# An antibody Fv against a Streptomyces ATP-binding protein

The binder covered a patch of a Streptomyces ATP-binding protein made of the N-terminal loop, one face of the first helix, and the acidic end of a later helix with the loop that follows it. All structures and changes in binding described here came from computation, not experiment.

Target: MPEMDIAEQVRTLLTTRFGVDPVSVTADATLRKLGVDSLALEELRLLIEDGLEVDLEDAELTPRNSFGQLLAAVHSAAA

Starting Fv: VH: EVQLVESGGGLVQPGGSLRLSCAASGFDFSKKNMNWVRQAPGKGLEWVGFIRRESLGSTTEYSTSVKGRFTISRDNSKNTLYLQMNSLRAEDTAVYYCARQETLGSLEFWGQGTLVTVSS VL: DIQMTQSPSSLSASVGDRVTITCRASSSVAWVHWYQQKPGKAPKLLIYDASNLQSGVPSRFSGSGSGTDYTLTISSLQPEDFATYYCQQGWSYPRTFGQGTKLEIK

Co-folded model of the target and the binder:
Amino acid sequence: MPEMDIAEQVRTLLTTRFGVDPVSVTADATLRKLGVDSLALEELRLLIEDGLEVDLEDAELTPRNSFGQLLAAVHSAAA
Amino acid sequence: EVQLVESGGGLVQPGGSLRLSCAASGFDFSKKNMNWVRQAPGKGLEWVGFIRRESLGSTTEYSTSVKGRFTISRDNSKNTLYLQMNSLRAEDTAVYYCARQETLGSLEFWGQGTLVTVSS
Amino acid sequence: DIQMTQSPSSLSASVGDRVTITCRASSSVAWVHWYQQKPGKAPKLLIYDASNLQSGVPSRFSGSGSGTDYTLTISSLQPEDFATYYCQQGWSYPRTFGQGTKLEIK
């Protein structure tokens, strides 16, 4: 498979599945501020793991983490 | 070379049971989500379900048409995917394919299929 | 469940024709893929994630779309392209295929 744009795929999940306003998805926005609570984050994690074929099990992500921190975790797991 | 080979198809009566196997080779089986897809004769493709890779606890998802009757399992030491089909119905008659999941839920590698016929 | 509805269900075309097949999702999706299937064979992945050409697939195949509306286009039909085509969404569980479009020689 050609290399995919992880940031764009995660942004698409947030905007399309979780109804997040695209303008709000900035690197420093926390997941909680985007409306992603603990339950939503668990669903988001599974969708990322299933779709992007990465393992986020060891990533210590909470709703207090930013979108940028989420992307960093996904990039690290994809490496 | 990735290879997937289904087996275990055959004729079974309504209400019966059958177990299908999919032998995998040419890749690290334990690291891949594996899918079952079926196709009734002369009809389209229907996703049956999948089983997640070992690192995700080998959890499963099913189509609504088979949930509660079919069970997907895997034996990573034997590189084998299974489909246990119980309470079979005429509408379960199909060729059953196993397929390896690729990125974004796409399915690049498929077996040749095995035919299941449910008939009185 | 997200239903994928293909149009047309079948069509006849001549070698060299431009062919467009559409797939409509019952609600907004991403991760839409296209498959070709010939009689007696397993499906073959052509396009993944709407527009990405799978390795080894001829460049006359292309895909586009987003949200609910997706298309597969064959720019100049060849004899080996007569087959049945399916769209599939990998976005939501259960994963679902379109009902298929049979492309026949005129």

Binder residues carry H: or L: for the heavy or light chain and are numbered sequentially along each, not by an antibody scheme. Target residues have no prefix.

In the starting model, CDR-H2 faced the acidic stretch, with H:R52 paired to D50 and H:R53 to D55. From CDR-H3, H:L104 lay against M4, Q9 and G51, while L:W31 and L:W91 covered the helix from Q9 to R17. Each round mutated the template, meaning the best design up to that point.

## The light-chain rim

In round 1, under H:E108Y + L:A30W + L:S92D, predicted affinity fell steeply. H:E108 in CDR-H3 had made no lasting contact, while L:A30 in CDR-L1 and L:S92 in CDR-L3 had only grazed T12 and R17, respectively. The variant could not be placed reliably on the target. Tryptophan may have been too large beside the helix, but the three mutations could not be separated, and the starting design remained the template.

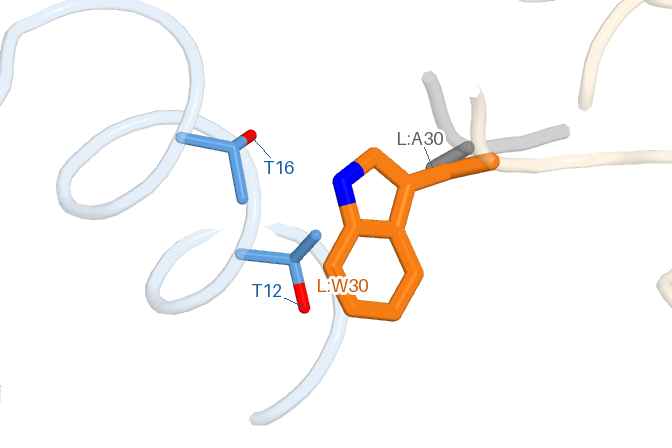
L:A30W near T12 and T16, with the old side chain gray, the new one orange and target residues blue. Dashes in these pictures mark polar contacts in a single prediction; the description keeps to bonds found in a majority of the models.

Round 2, computed for L:Y48F, gave essentially unaltered binding. This framework tyrosine had rested on P2. The phenylalanine made no steady contact, and H:L104 lost its hold on M4, so these contacts apparently counted for little in this template. The mutation was not kept.

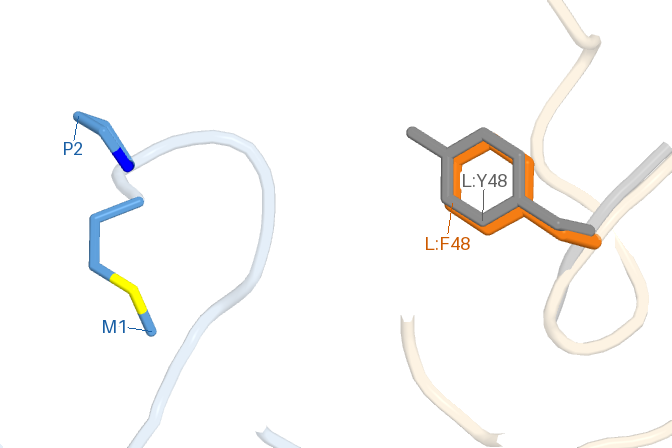
L:Y48F with target residues M1 and P2.

## Around D50 and E53

The H:N33S variant of round 3 gained a great deal of predicted affinity. In CDR-H1, the asparagine had brushed D50, and the serine brushed E53 instead. The larger changes were in the neighbours: H:R53 formed a salt bridge with E53, H:Q101 hydrogen-bonded to it, and H:T103 lay against it, while several CDR-H3 contacts with D50 and G51 were lost. The shorter side chain probably let the E53 carboxylate settle among these partners. This became the template.

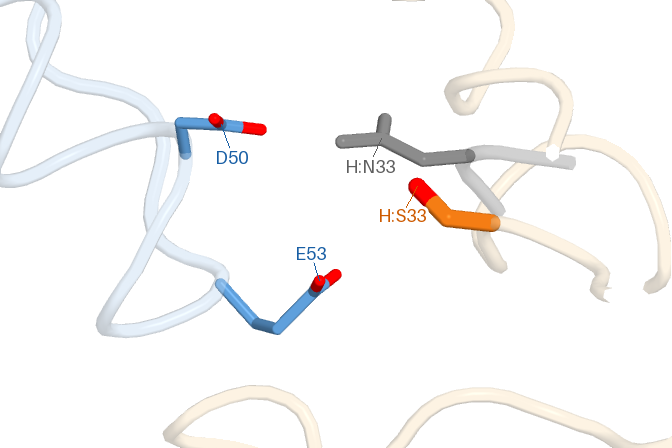
H:N33S with target residues D50 and E53.

In round 4, under H:S33N + L:A30S + L:Y93R, modelled affinity dropped sharply. With asparagine restored, the newly gained E53 contacts disappeared. L:S30 only skimmed T12 and T16. In CDR-L3, L:R93 replaced the tyrosine's hydrogen bond to D50 with a salt bridge, but H:E61 also came close to that aspartate, like charge against like. Given round 3, the reversion was the likeliest cause, and the new salt bridge did not rescue the combination. The template stood.

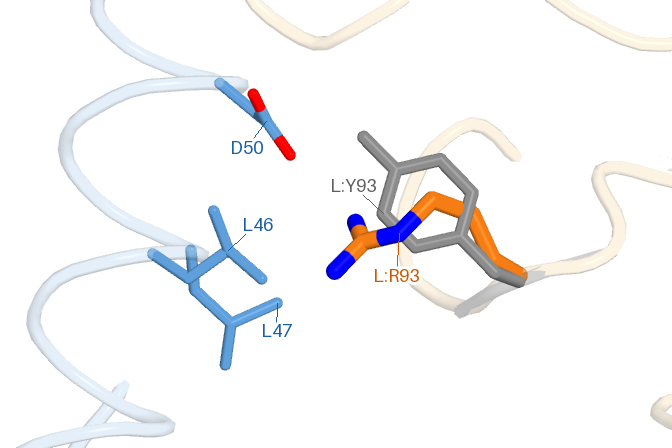
L:Y93R near L46, L47 and D50, with the old binder laid onto the new pose.

## CDR-H3 and the target's N-terminus

Round 5, computed for H:T103G + H:S106F, gave tighter binding. The threonine had lain against M4 and E53, whereas glycine only skirted G51, L52 and E53. H:S106 had had no stable partner, and phenylalanine reached P2, whose ring suits an aromatic face. H:S33 now hydrogen-bonded to E53 through both backbone and side chain, H:Q101 let go of it, and L:Y48 bonded to the E3 backbone. Either the room left by glycine or the added ring could have helped, and both were carried forward.

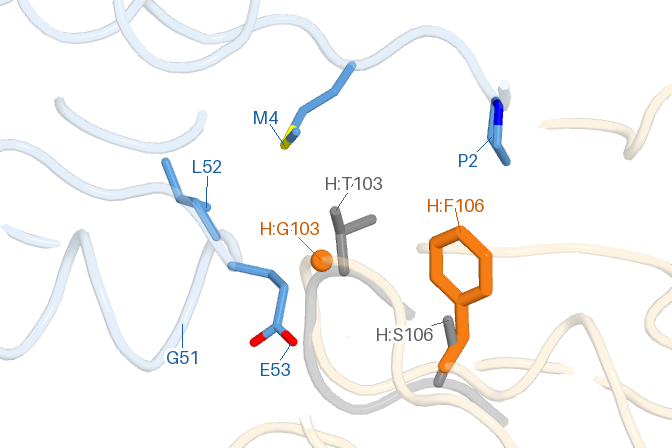
H:T103G + H:S106F with P2, M4, G51, L52 and E53.

The H:E108R + L:Y48F + L:D49E variant of round 6 lost much of its predicted affinity and was discarded. No dependable pose emerged. In the template, H:E108 had just reached M1 and P2, L:Y48 had contacted P2 and the E3 backbone, and L:D49 in CDR-L2 had hydrogen-bonded to Q9. L:Y48F had been neutral in round 2, but it now removed a hydroxyl with a partner. The longer acid at L:49 or the charge reversal at H:108 could also have been responsible.

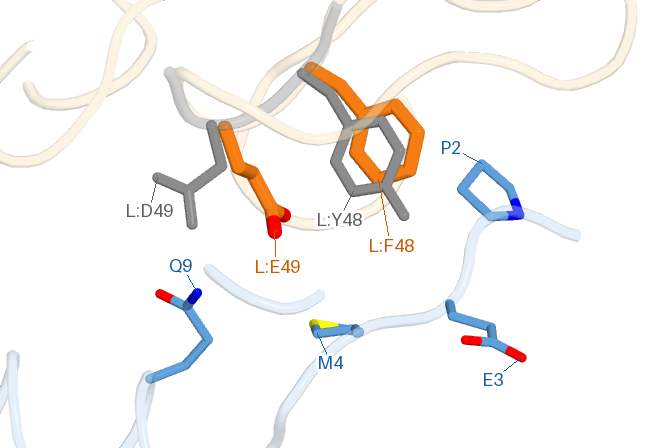
L:Y48F + L:D49E near P2, E3, M4 and Q9, with the variant laid onto the earlier design's pose.

In round 7, under H:L104D alone, computed affinity went far down, leaving the template unchanged. The leucine had nestled against M4 and Q9 while its backbone bonded to that of G51, and the aspartate variant had no convincing placement. Most likely, shedding water from a carboxylate was too costly at a spot that suited a nonpolar side chain, especially so near the target's own acids.

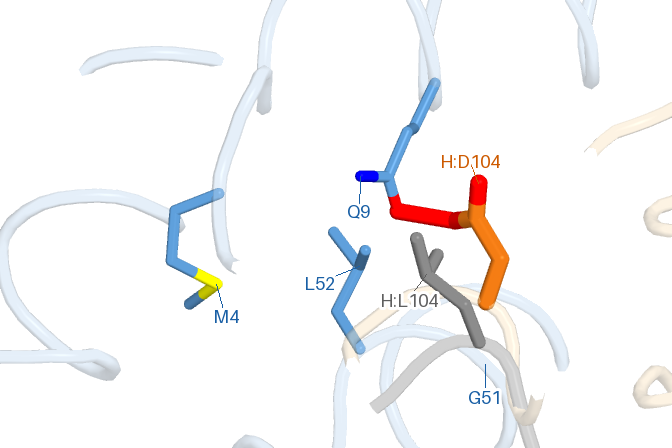
H:L104D with M4, Q9, G51 and L52.

## The first helix and the centre of the site

Round 8, computed for H:F50H + L:A30S + L:S92N, gave stronger binding, and all three mutations entered the template. L:S92 had been making no regular contact, whereas asparagine hydrogen-bonded to R17, plausibly because its amide reached farther. L:S30 lightly met T12, which the alanine no longer did. In CDR-H2, H:H50 grazed D50 much as phenylalanine had, and H:R52 gained close contact with that residue. The R17 bond was an attractive explanation, though no variant isolated it.

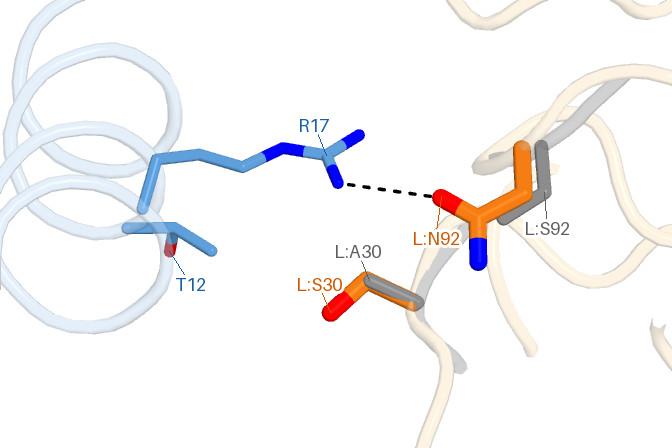
L:S92N + L:A30S with T12 and R17.

The H:L104R + H:F106Y + L:D49L variant of round 9 was predicted to lose affinity heavily and was set aside. It could not be docked with any certainty. The mutations replaced the leucine beside M4 and Q9, altered the ring on P2, and removed the carboxylate bonded to Q9. Together with round 7, this suggested that H:104 disliked either charge, although losing L:D49 might have done as much harm.

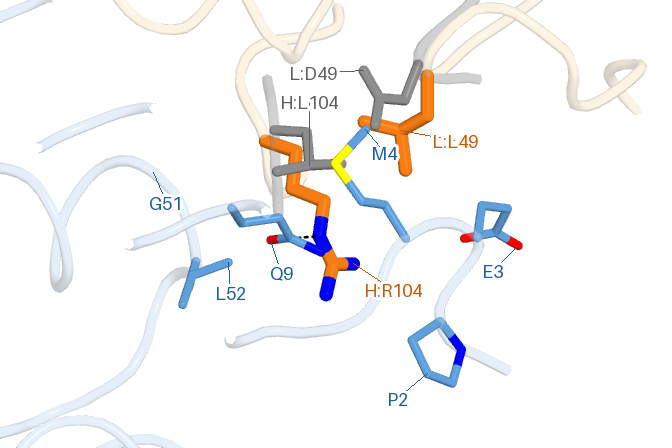
H:L104R + L:D49L with P2, E3, M4, Q9, G51 and L52.

In round 10, under H:K31N + H:G105H + L:N92Y, predicted affinity went down, so the template was retained. H:K31 in CDR-H1 had been at the edge of E53, and asparagine made no steady contact. Where H:G105 had only brushed G51, histidine pressed against D50 and G51 and bonded to the D50 backbone. However, L:Y92 lacked the hydrogen bond to R17, and L:W31 came away from L13 and L52, although L:Y48 picked up P2. The histidine may have won its contacts by displacing more useful ones.

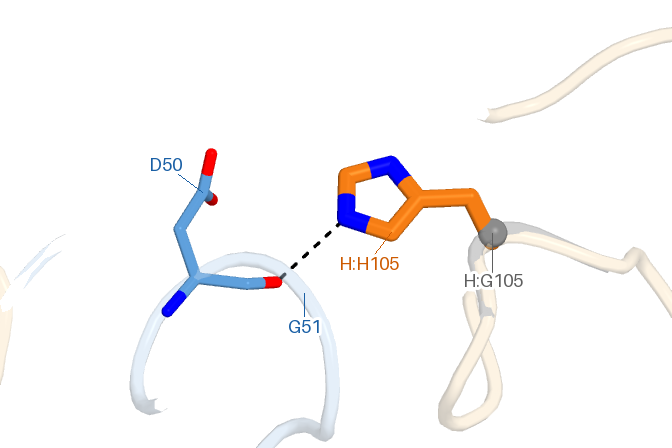
H:G105H with D50 and G51.

## The acidic stretch and its flanks

Round 11, computed for H:R52K + H:F106W + L:Y48E, gave much weaker binding, and none of it was kept. Lysine preserved the salt bridge to D50 but not the arginine's close packing. Tryptophan failed to hold P2, and L:E48 merely approached P2 without the tyrosine's bond to E3. H:R53 and H:S55 also both lost D55. The binder seemed to have loosened at both ends of the site, so the cost of the lysine itself was unclear.

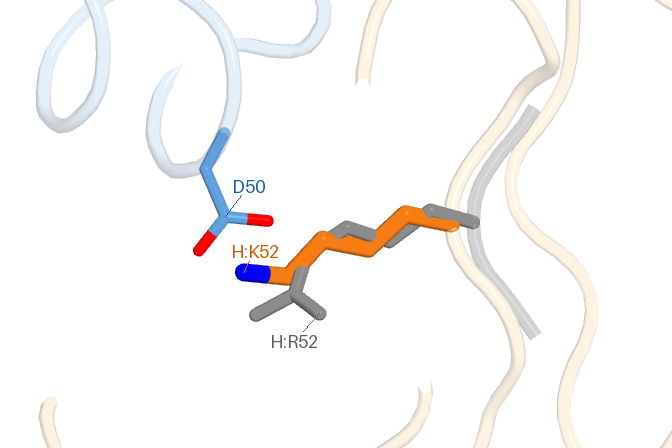
H:R52K with target residue D50.

The H:S33G + L:W31Y variant of round 12 lost a large part of its modelled affinity and was dropped. No trustworthy complex was obtained. H:S33 had been hydrogen-bonding to E53, and L:W31 in CDR-L1 had bonded to Q9 while spanning L13, G51 and L52. Glycine has no hydroxyl, and tyrosine offers less surface than an indole and puts its donor elsewhere, so either change could have been enough.

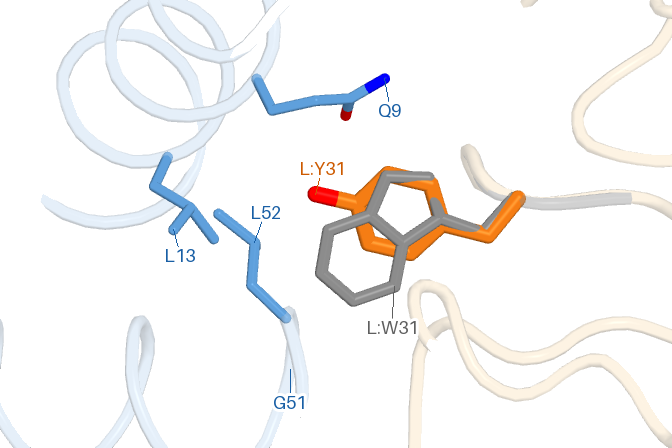
L:W31Y near Q9, L13, G51 and L52, with the variant laid onto the earlier design's pose.

## The tip of CDR-H3

In round 13, under H:G103D + H:L104M + L:Y48R, computed affinity decreased, and the template stayed. Aspartate lay against M4 and L52, where glycine had made only glancing contacts, putting a charge on nonpolar surface near E53. Methionine kept the leucine's contact with Q9 and backbone bond to G51, but not its contact with M4. L:R48 came near E3 without the tyrosine's hydrogen bond, and H:F106 left P2. The loss may have been shared among these changes.

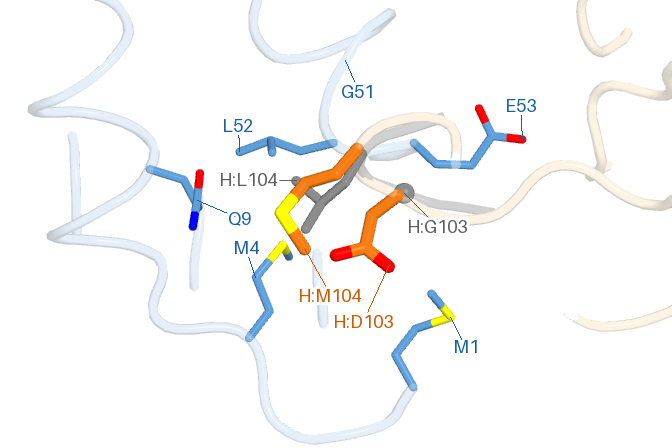
H:L104M + H:G103D with M1, M4, Q9, G51, L52 and E53.

Round 14, computed for H:G103D + L:Y93V, gave far weaker binding and was not carried forward. The aspartate again met M4 and L52, and valine lost both the hydrogen bond and the packing that L:Y93 had offered D50. H:S33 no longer bonded to E53 and L:W31 left L52, while L:Y48 gained P2. Both variants with H:D103 had fared poorly, which hinted that an acid was unwelcome there, though it was never tested alone.

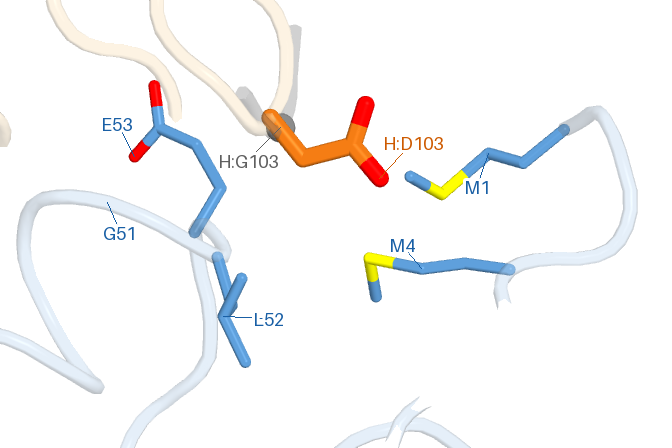
H:G103D with M1, M4, G51, L52 and E53.

The H:G105Y + H:F106M variant of round 15 was predicted to lose substantial affinity and was not adopted. Methionine still covered P2, and tyrosine, unlike glycine, lay against D50 and G51 and hydrogen-bonded to D50. H:S33 switched its bonding from E53 to D50, and H:R53 lost its packing against E53. A new salt bridge from H:K32 to E53 and contact between H:R52 and L46 did not compensate. As in round 10, a ring at H:105 may have added local contacts while unsettling better ones.

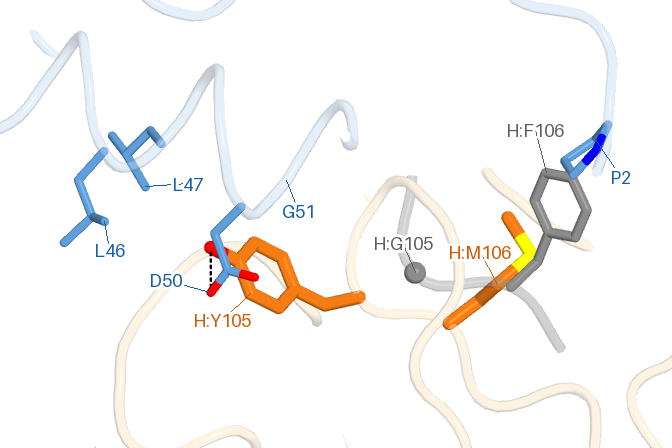
H:G105Y + H:F106M with P2, L46, L47, D50 and G51.

## The resulting complex

The best design was the round 8 template, carrying H:N33S + H:F50H + H:T103G + H:S106F + L:A30S + L:S92N. Its interface was modelled with confidence, and its predicted binding was far stronger than that of the starting Fv.

Final Fv: VH: EVQLVESGGGLVQPGGSLRLSCAASGFDFSKKSMNWVRQAPGKGLEWVGHIRRESLGSTTEYSTSVKGRFTISRDNSKNTLYLQMNSLRAEDTAVYYCARQEGLGFLEFWGQGTLVTVSS VL: DIQMTQSPSSLSASVGDRVTITCRASSSVSWVHWYQQKPGKAPKLLIYDASNLQSGVPSRFSGSGSGTDYTLTISSLQPEDFATYYCQQGWNYPRTFGQGTKLEIK

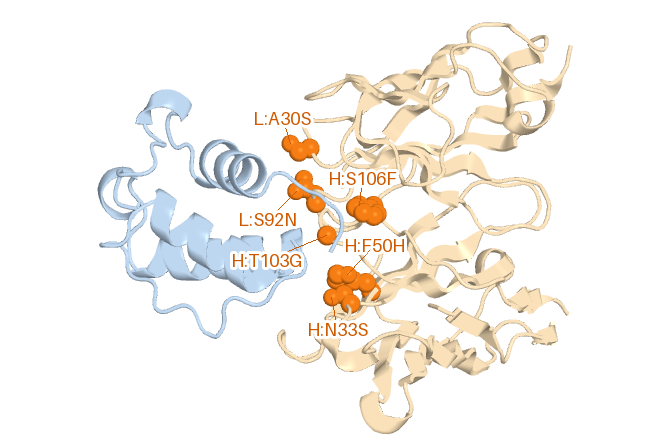
The whole final complex, with the target pale blue, the binder pale orange and side chains that differ from the start as orange spheres.

## What this target wants

Along the acidic stretch, the predictions favored positive charges and hydroxyl donors: H:R52 and L:Y93 on D50, H:R53 on E53 and D55, and H:S55 on D55. The best-supported gain was serine in place of asparagine at H:33, facing E53.

In the centre, they favored nonpolar leucine at H:104 against M4 and Q9, flanked by glycines at H:103 and H:105. Along the first helix, the preferred design kept broad tryptophans at L:31 and L:91, with L:D49 bonding to Q9 and L:N92 to R17. At the N-terminus, it placed phenylalanine at H:106 on P2 and the L:Y48 hydroxyl on the E3 backbone. Most of these preferences rested on combined mutations or on contacts that were never varied.

The predictions argued most directly against an acid at H:104 and asparagine at H:33, and more tentatively against arginine at H:104, an acid at H:103 and rings at H:105. Added contacts were not enough in themselves: the favored designs engaged E53 while keeping their hold on the first helix.